Interviewer: What chemical problem does this site pose?

Designer: A binder has to cover hydrophobic side chains on strands and a neighbouring helix while accommodating the charged residues around them. The target is the molybdopterin synthase sulfur carrier subunit from Chloroflexota, and the binder is a nanobody. Structures and outcomes are computed, not measured: binding changes reflect how a structure prediction model scores each variant's interface.

Interviewer: The target sequence is: MIKITIKFFAKIKEDIGHNEIELLLKSPTRISKVLEIISKDFGVDINSRKNYMYAKNLEYCKTSEILEDKDELAIIPPVSGGNQ

The starting nanobody is: EVQLVESGGRLVRTGGSLRLSCAASGFTSSIDSVGWFRQAPGKEREVVAAIGISDGTTWHADSVKGRFTISRDNAKNTVYLQMNSLKPEDTAVYYCAADVRETLTLRRPSYWGQGTQVTVSS

Folding the sequences together gives this model.
């Protein structure tokens, strides 16, 4: 098992109601599986099809990547061009 | 439904050992993982150790690594926490919690036990 921290930004942070959470996960676990878990637990659609960006330990990453113990995952929603 | 009952909490001297038990009853086949949490006076509840019921994989917090060991006996539907080299800062109410999902979420496990008091005297 691994323990990870998930950080939420912008509208996702507001929809989730927390700036970060911690999860204990069975390993190996892909980021895509974590997104499913969070979406289900919070009733919020967090999904790679919405052009979200993800960073593992401050480096942009794909949702197919494996998480390790003490990893930090940032979920960064798209910015719609400011003044649209 | 699932019911969890902790036992084994007591007063022990610094350096002592203690084993906690978490006995599960009801629809125990639904349990995916079990965790031990603790809450000291004036502090937030924290996860101490966790175990996957089917695969036996474990996790321990850094503060207890090398001192505490989580284990399971699936035939008895019981999870244990062996606590060695106890320190005064280990004084807390210890809770077991079970989840039916693929994760043990720190915020909302599916089931909680009632808690058992562990007190470590100097």
């Amino acid at each position: 098992m691994i323990k990870i921290t998930i950080k939420f930004f912008a509208k996702i942070k507001e929809d989730i109601g927390h700036n970060e959470i911690e999860l204990l996960l069975k390993s190996p676990t892909r980021i895509s599986k974590v997104l499913e878990i969070i979406s289900k637990d919070f009733g919020v659609d967090i999904n790679s099809r919405k052009n979200y960006m993800y960073a593992k330990n401050l480096e942009y990453c794909k949702t197919s990547e494996i998480l390790e113990d003490k990893d930090e995952l940032a979920i960064i929603p798209p910015v719609s061009g400011g003044n649209q | 439904e699932v019911q969890l009952v902790e036992s084994g909490g007591r007063l022990v001297r610094t350096g002592g050992s203690l084993r906690l038990s978490c006995a599960a009853s009801g629809f125990t086949s639904s349990i995916d993982s079990v965790g031990w949490f603790r809450q000291a006076p004036g502090k937030e509840r924290e996860v101490v150790a966790a175990i996957g019921i089917s695969d036996g994989t474990t996790w321990h917090a850094d503060s207890v690594k090398g001192r505490f060991t989580i284990s399971r006996d699936n035939a008895k539907n019981t999870v244990y926490l062996q606590m060695n080299s106890l320190k005064p800062e280990d004084t807390a109410v210890y809770y077991c919690a079970a989840d039916v999902r693929e994760t043990l979420t720190l915020r909302r496990p599916s089931y909680w036990g009632q808690g058992t008091q562990v007190t470590v005297s100097s």

How do they meet?

Designer: Mainly through the binder's CDR2 and CDR3 loops. Its Trp59 covers target Met1, Ile2, Lys3 and Leu24, while CDR3 runs along a strand and reaches the helix. Numbering is sequential along each chain, without an antibody scheme. Every mutation is in the binder, and each step is compared with the template, the best design so far.

Interviewer: What does p.Arg101Lys do in CDR3?

Designer: It brings a predicted gain and becomes the template. Lysine keeps the salt bridge to target Asp41 and also rests against that residue, so the shorter side chain may fit more closely here.

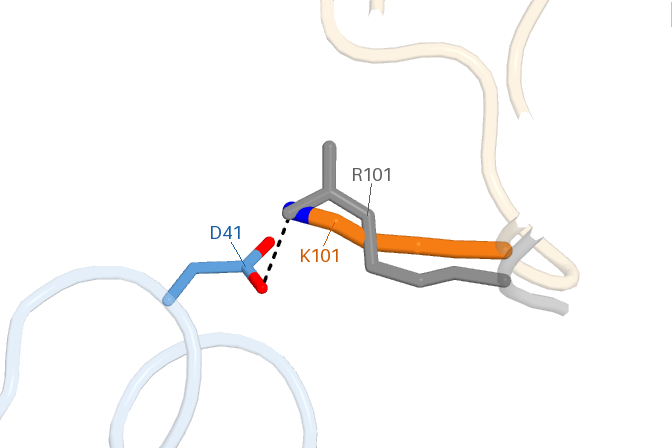
Close-up of p.Arg101Lys, with the old side chain gray, the new one orange and target Asp41 blue. Throughout, dashed lines are the polar contacts of just the one model drawn; the text follows the consensus of the predictions, so the two can differ.

Interviewer: And p.Ile51Thr + p.Asp55Lys in CDR2?

Designer: The pair is inferior by the score and is dropped. In the template, Ile51 only grazes target Met1, and Asp55 target Lys26. The variant has no reliable placement, so repulsion between the new lysine and Lys26 is only a possibility.

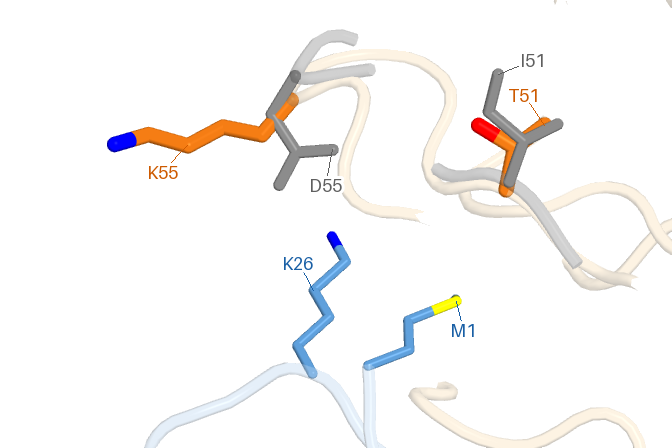
The p.Ile51Thr + p.Asp55Lys sites with target Met1 and Lys26.

Interviewer: How about p.Ala50Leu + p.Trp59Val + p.Thr105Tyr + p.Arg107Tyr, across both loops?

Designer: That gives a large predicted loss, and the template stays. Valine probably cannot replace the broad surface of Trp59, and it cannot donate the ring's hydrogen bond to target Asp69. With four mutations and an uncertain binding geometry, though, none can be singled out.

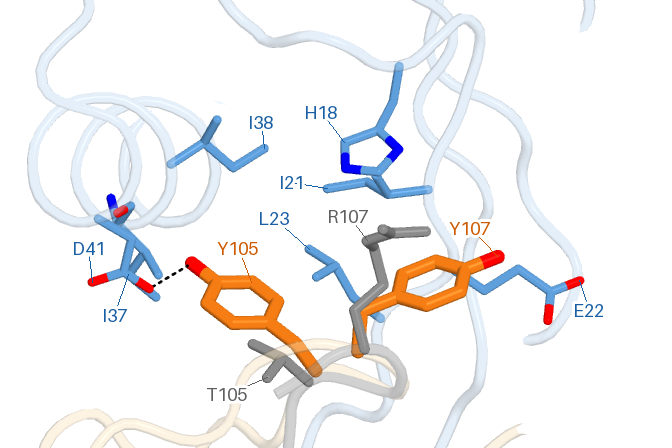
The p.Thr105Tyr + p.Arg107Tyr sites amid target residues including His18, Ile21, Leu23 and Asp41.

Interviewer: What happens with p.Thr103Ala in CDR3?

Designer: The score is essentially unchanged, so threonine stays. It lies against target Ile37, whereas alanine only brushes Leu24, Leu25 and Ile37. Binder Leu106 picks up contact with target Lys3, which may compensate.

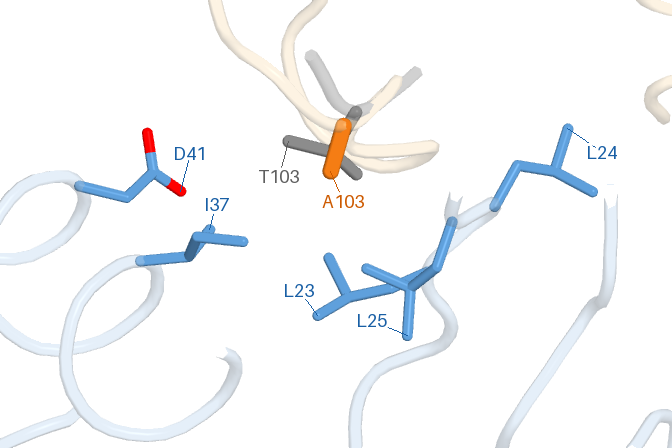
Close-up of p.Thr103Ala with target Leu23, Leu24, Leu25, Ile37 and Asp41.

Interviewer: And p.Ile51Val + p.Leu104Gly + p.Leu106Gly + p.Arg107Asp?

Designer: It is far inferior by the score and is set aside. In the template, Leu106 rests on target Leu24 and Arg107 on target Ile21; the variant cannot be placed with confidence. Two glycines plausibly strip hydrophobic surface from CDR3 and loosen it, but their share is not isolated.

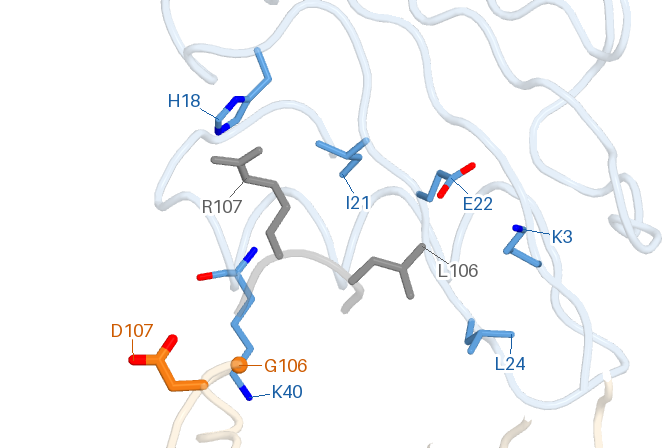
The p.Leu106Gly + p.Arg107Asp sites, overlaid on the template's pose, near target Lys3, Ile21, Glu22 and Leu24.

Interviewer: What comes of p.Thr103Ala + p.Thr105Tyr?

Designer: A large predicted gain, and both enter the template. Thr105 touches target Leu23, but tyrosine spans Ile21, Leu23, Ile38, Asp41 and Phe42, hydrogen-bonding to Asp41. A ring with a polar tip seems well suited to this hydrophobic patch with its acidic edge.

Position 103 shifts from target Ile37 to Leu23. Binder Ala50 now meets target Met1, Thr58 makes a backbone hydrogen bond with it, and Glu102 reaches target Ile37, although Lys101 loses its salt bridge. Since Ala103 alone is neutral, tyrosine probably drives the gain, perhaps helped by its smaller neighbour.

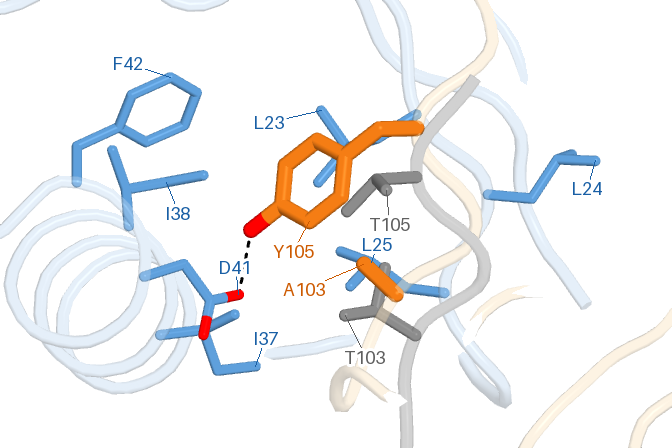
Close-up of p.Thr103Ala + p.Thr105Tyr with target residues including Leu23, Ile38, Asp41 and Phe42.

Interviewer: How does p.Gly52Asp + p.Lys101Ala fare?

Designer: It is far inferior by the score, so neither is kept. Asp52 in CDR2 forms a salt bridge with target Lys26, but Ala101 scarcely reaches target Asp41, and Thr58 loses its backbone bond to target Met1. A new charge pair does not guarantee a better interface.

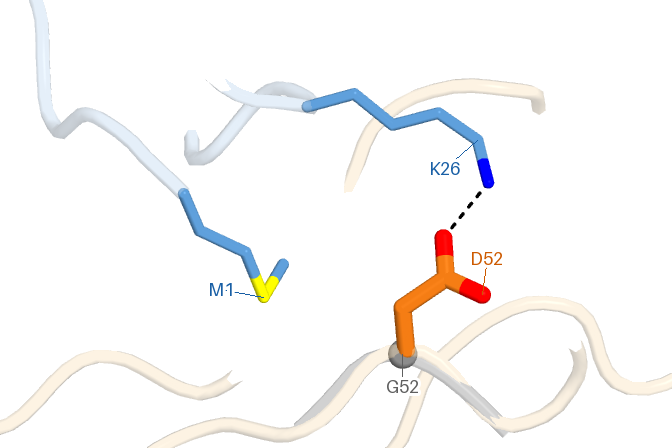
The p.Gly52Asp site beside target Met1 and Lys26.

Interviewer: What about p.Tyr105Pro?

Designer: The predicted loss is large, and tyrosine stays. Proline only skims target Glu22 and Leu23, giving up the helix contacts. The binder's Thr58 backbone bond and Ala103 packing also go, and the return of Lys101's salt bridge does not make up for it all.

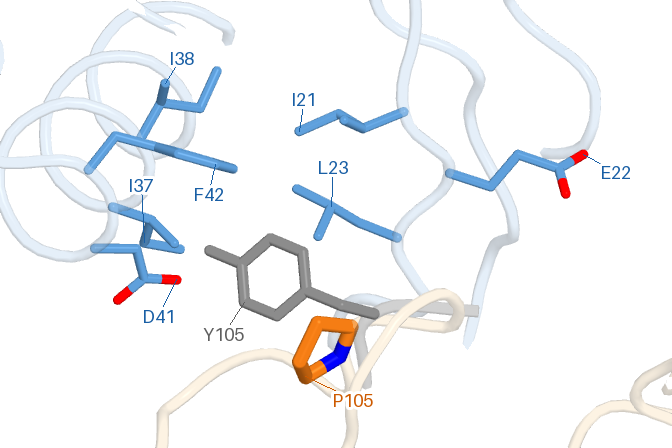
Close-up of p.Tyr105Pro with target residues including Glu22, Leu23 and Asp41.

Interviewer: And p.Trp59Gln in CDR2?

Designer: It scores as far inferior and is discarded. Tryptophan covers four target residues and bonds to Asp69, while the variant has no dependable pose. Glutamine can also donate hydrogen bonds, which suggests that the broad ring is what is missed.

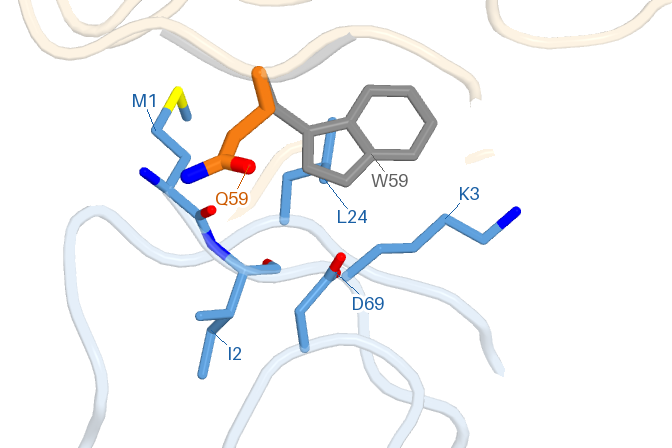
The p.Trp59Gln variant on the template's pose, with target Met1, Ile2, Lys3, Leu24 and Asp69.

Interviewer: Where does p.Leu104Asp land?

Designer: Far below the template, a large predicted loss. Leu104 lies against target Leu24 and pairs with its backbone; with aspartate, the arrangement is unresolved. Putting a charge against that hydrophobic side chain probably costs too much in lost hydration.

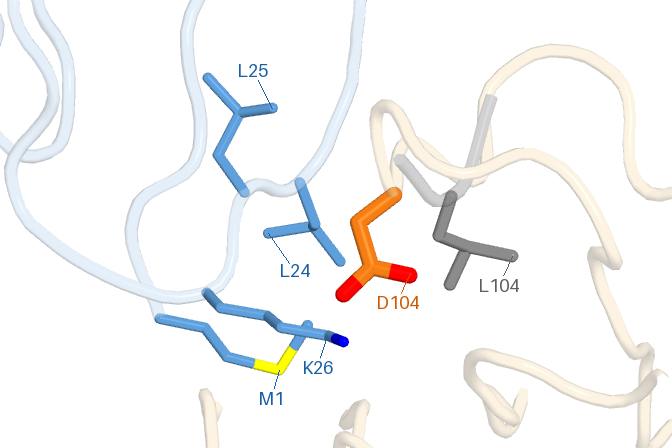
The p.Leu104Asp variant on the template's pose, with target Met1, Leu24, Leu25 and Lys26.

Interviewer: What of p.Asp32Thr + p.Ala50Pro + p.Ile51Pro + p.Tyr105Phe?

Designer: This step is far inferior by the score and is not retained. It removes the CDR1 charge that pairs with target Lys26 and the hydroxyl available to target Asp41, while adjacent prolines may distort CDR2. No trustworthy complex emerges to separate these explanations.

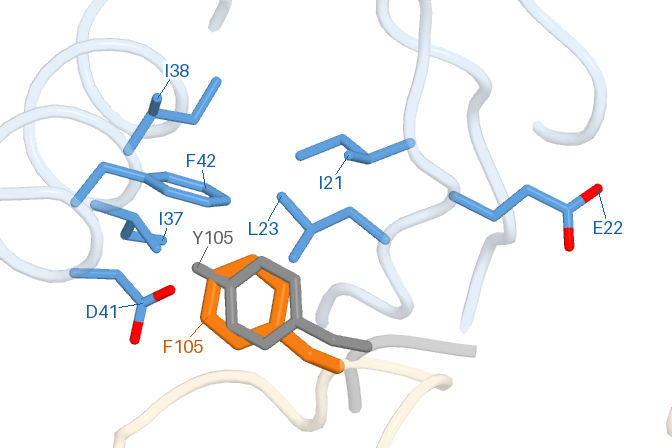
The p.Tyr105Phe site with target residues including Ile21, Asp41 and Phe42.

Interviewer: And p.Arg108Asn in CDR3?

Designer: It is superior by the score and joins the template. Neither arginine nor asparagine holds a consistent contact with the target in this setting, so the contacts do not explain the result.

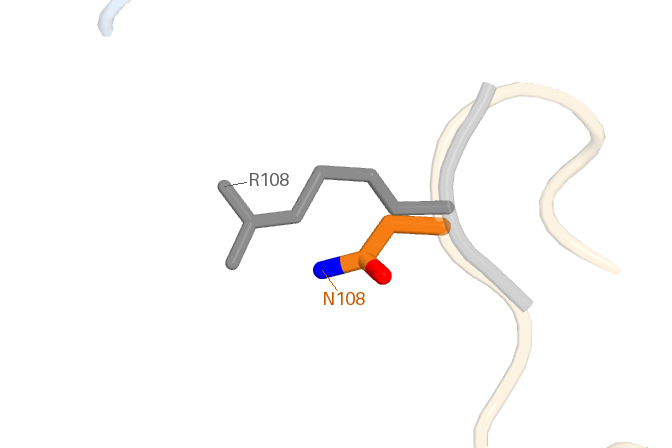
Close-up of p.Arg108Asn, with no target residue near enough to draw.

Interviewer: How does p.Ser54Gly + p.Thr58Ser + p.Glu102Asp + p.Leu104Ile compare?

Designer: It brings a large predicted loss, leaving the template in place. Ile104 preserves leucine's contacts, but Asp102 lacks the salt bridge to target Lys33, perhaps because it is shorter. Target Met1 also loses its backbone bond to position 58 and its packing with Ala50. Individually conservative mutations may add up.

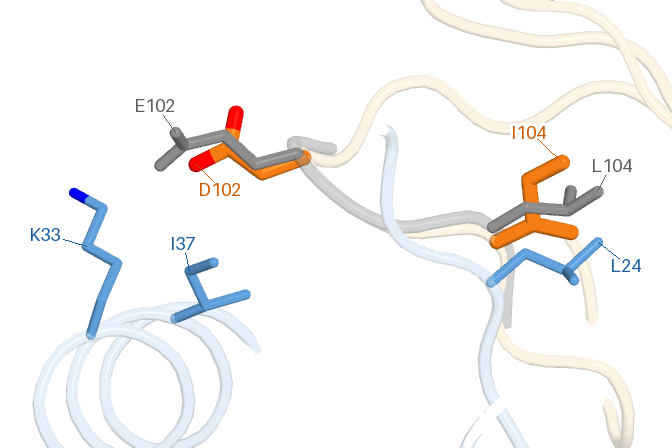
The p.Glu102Asp + p.Leu104Ile sites with target Leu24, Lys33 and Ile37.

Interviewer: What does p.Tyr105Trp give?

Designer: A variant far inferior by the score, so tyrosine remains. Tryptophan retains most contacts, including a hydrogen bond to target Asp41, but misses Ile38. The larger ring may fit less well, though that one difference hardly explains so large a drop.

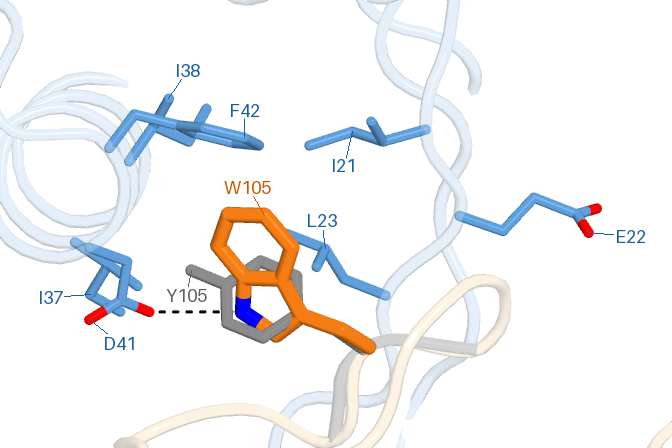
Close-up of p.Tyr105Trp with target residues including Ile38, Asp41 and Phe42.

Interviewer: And p.Ala50Pro by itself?

Designer: The predicted loss is large, and alanine is kept. Proline touches target Leu24 as well as Met1, yet Thr58's backbone bond to Met1 disappears. Its constrained backbone may disturb the shape of CDR2.

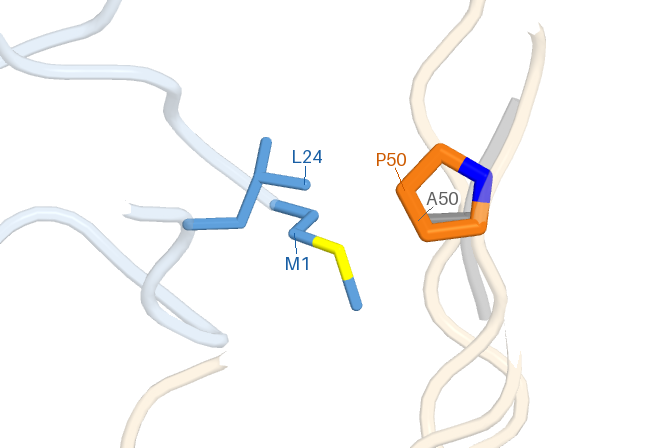
The p.Ala50Pro site with target Met1 and Leu24.

Interviewer: How about p.Trp59Asp?

Designer: By the score it is far inferior, and the template holds. As with glutamine, no convincing pose replaces tryptophan's contacts. Both results point to a need for a large, mostly nonpolar face, and aspartate might additionally repel target Asp69.

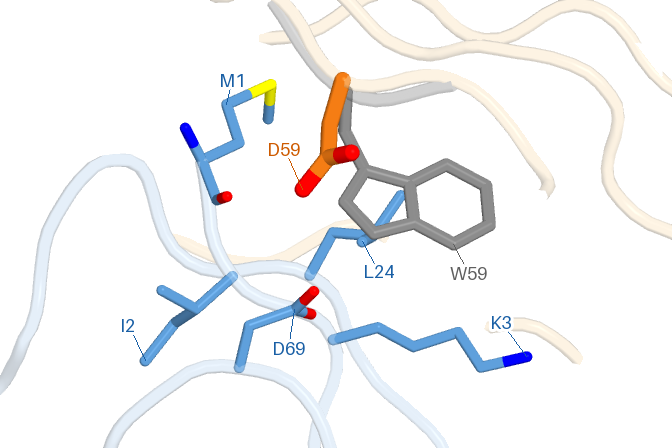
The p.Trp59Asp variant on the template's pose, with target Met1, Ile2, Lys3, Leu24 and Asp69.

Interviewer: What follows from p.Tyr105Ala?

Designer: A large predicted loss, so it is not adopted. Alanine makes only glancing contact with target Glu22 and Leu23. Binder Ala103 gains target Leu25 and Arg107 bonds to the backbone of target Glu20, but these apparently cannot replace a ring bridging strand and helix.

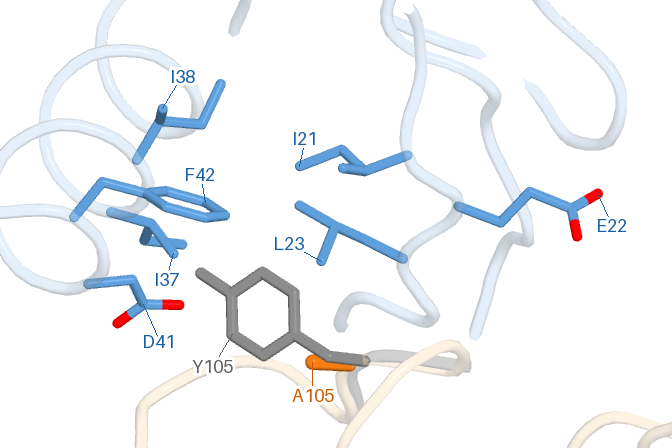
Close-up of p.Tyr105Ala with target residues including Glu22, Leu23 and Ile38.

Interviewer: And p.Thr57Ser + p.Lys101Arg + p.Leu104Phe + p.Arg107His?

Designer: The set is superior by the score, and all four are carried forward. His107 settles against target Ile21, where arginine only grazes His18 and Glu20, and binder Asp55 gains contact with target Lys26. Phe104 keeps the packing and backbone bond with target Leu24, Arg101 still meets target Asp41, and Ser57 stays peripheral. Closer packing may explain the gain, but no single mutation can claim it.

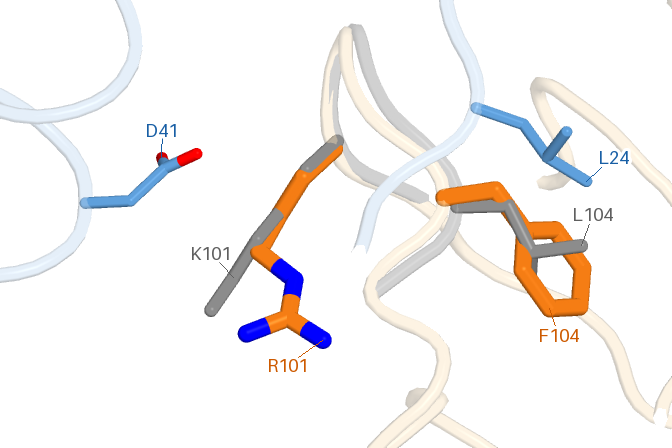
The p.Lys101Arg + p.Leu104Phe sites with target Leu24 and Asp41.

Interviewer: What about p.Asp32Asn + p.His107Gln?

Designer: The score is about level, and the template stands. Target Lys26 loses its salt bridge with position 32 and its contact with Asp55. Gln107 trades packing against target Ile21 for hydrogen bonds to the backbone and side chain of Glu22, so the effects may cancel.

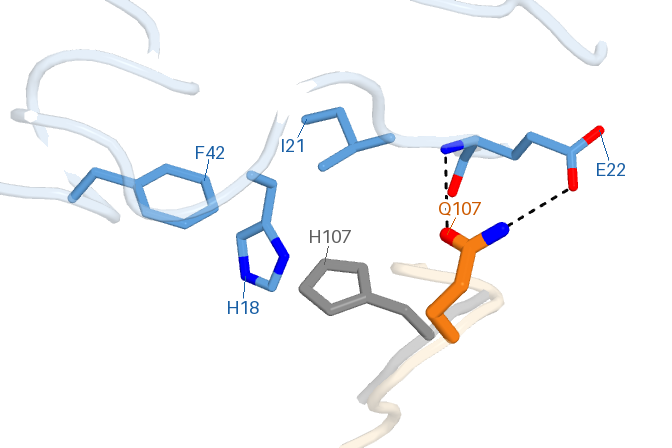
The p.His107Gln site with target His18, Ile21, Glu22 and Phe42.

Interviewer: Which design ranks highest overall?

Designer: The one carrying p.Thr57Ser + p.Thr103Ala + p.Leu104Phe + p.Thr105Tyr + p.Arg107His + p.Arg108Asn, with position 101 back at arginine. It is far superior to the start by the score, and its interface is confidently predicted.

Its sequence is: EVQLVESGGRLVRTGGSLRLSCAASGFTSSIDSVGWFRQAPGKEREVVAAIGISDGSTWHADSVKGRFTISRDNAKNTVYLQMNSLKPEDTAVYYCAADVREAFYLHNPSYWGQGTQVTVSS

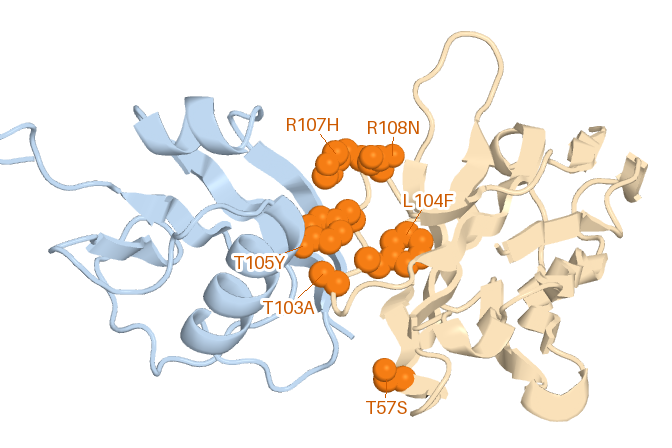
The whole final complex, with the target pale blue, the binder pale orange and side chains that differ from the start as orange spheres.

Interviewer: So what does this target want from a binder?

Designer: The predictions favor two aromatic anchors. Binder Trp59 covers the target's first three residues and Leu24 while bonding to Asp69. Binder Tyr105 lies between strand and helix and bonds to target Asp41; proline, alanine and even tryptophan fall far short there.

Around these, they favor hydrophobic residues at binder positions 104 and 106, whose backbones pair with target Leu24 and Glu22, and a CDR2 shape that lets Thr58 pair with target Met1. Small Ala103 sits well alongside tyrosine. At the rim, binder Asp32, Asp62 and Glu102 meet target Lys26, Lys70 and Lys33, respectively, though no step isolates their value. Asparagine is preferred to arginine at 108 for no evident structural reason.

The predictions disfavor shrinking either anchor, placing a negative charge at 104 or putting proline at 50. Extra salt bridges do not rescue the variants that give up central packing or backbone pairing.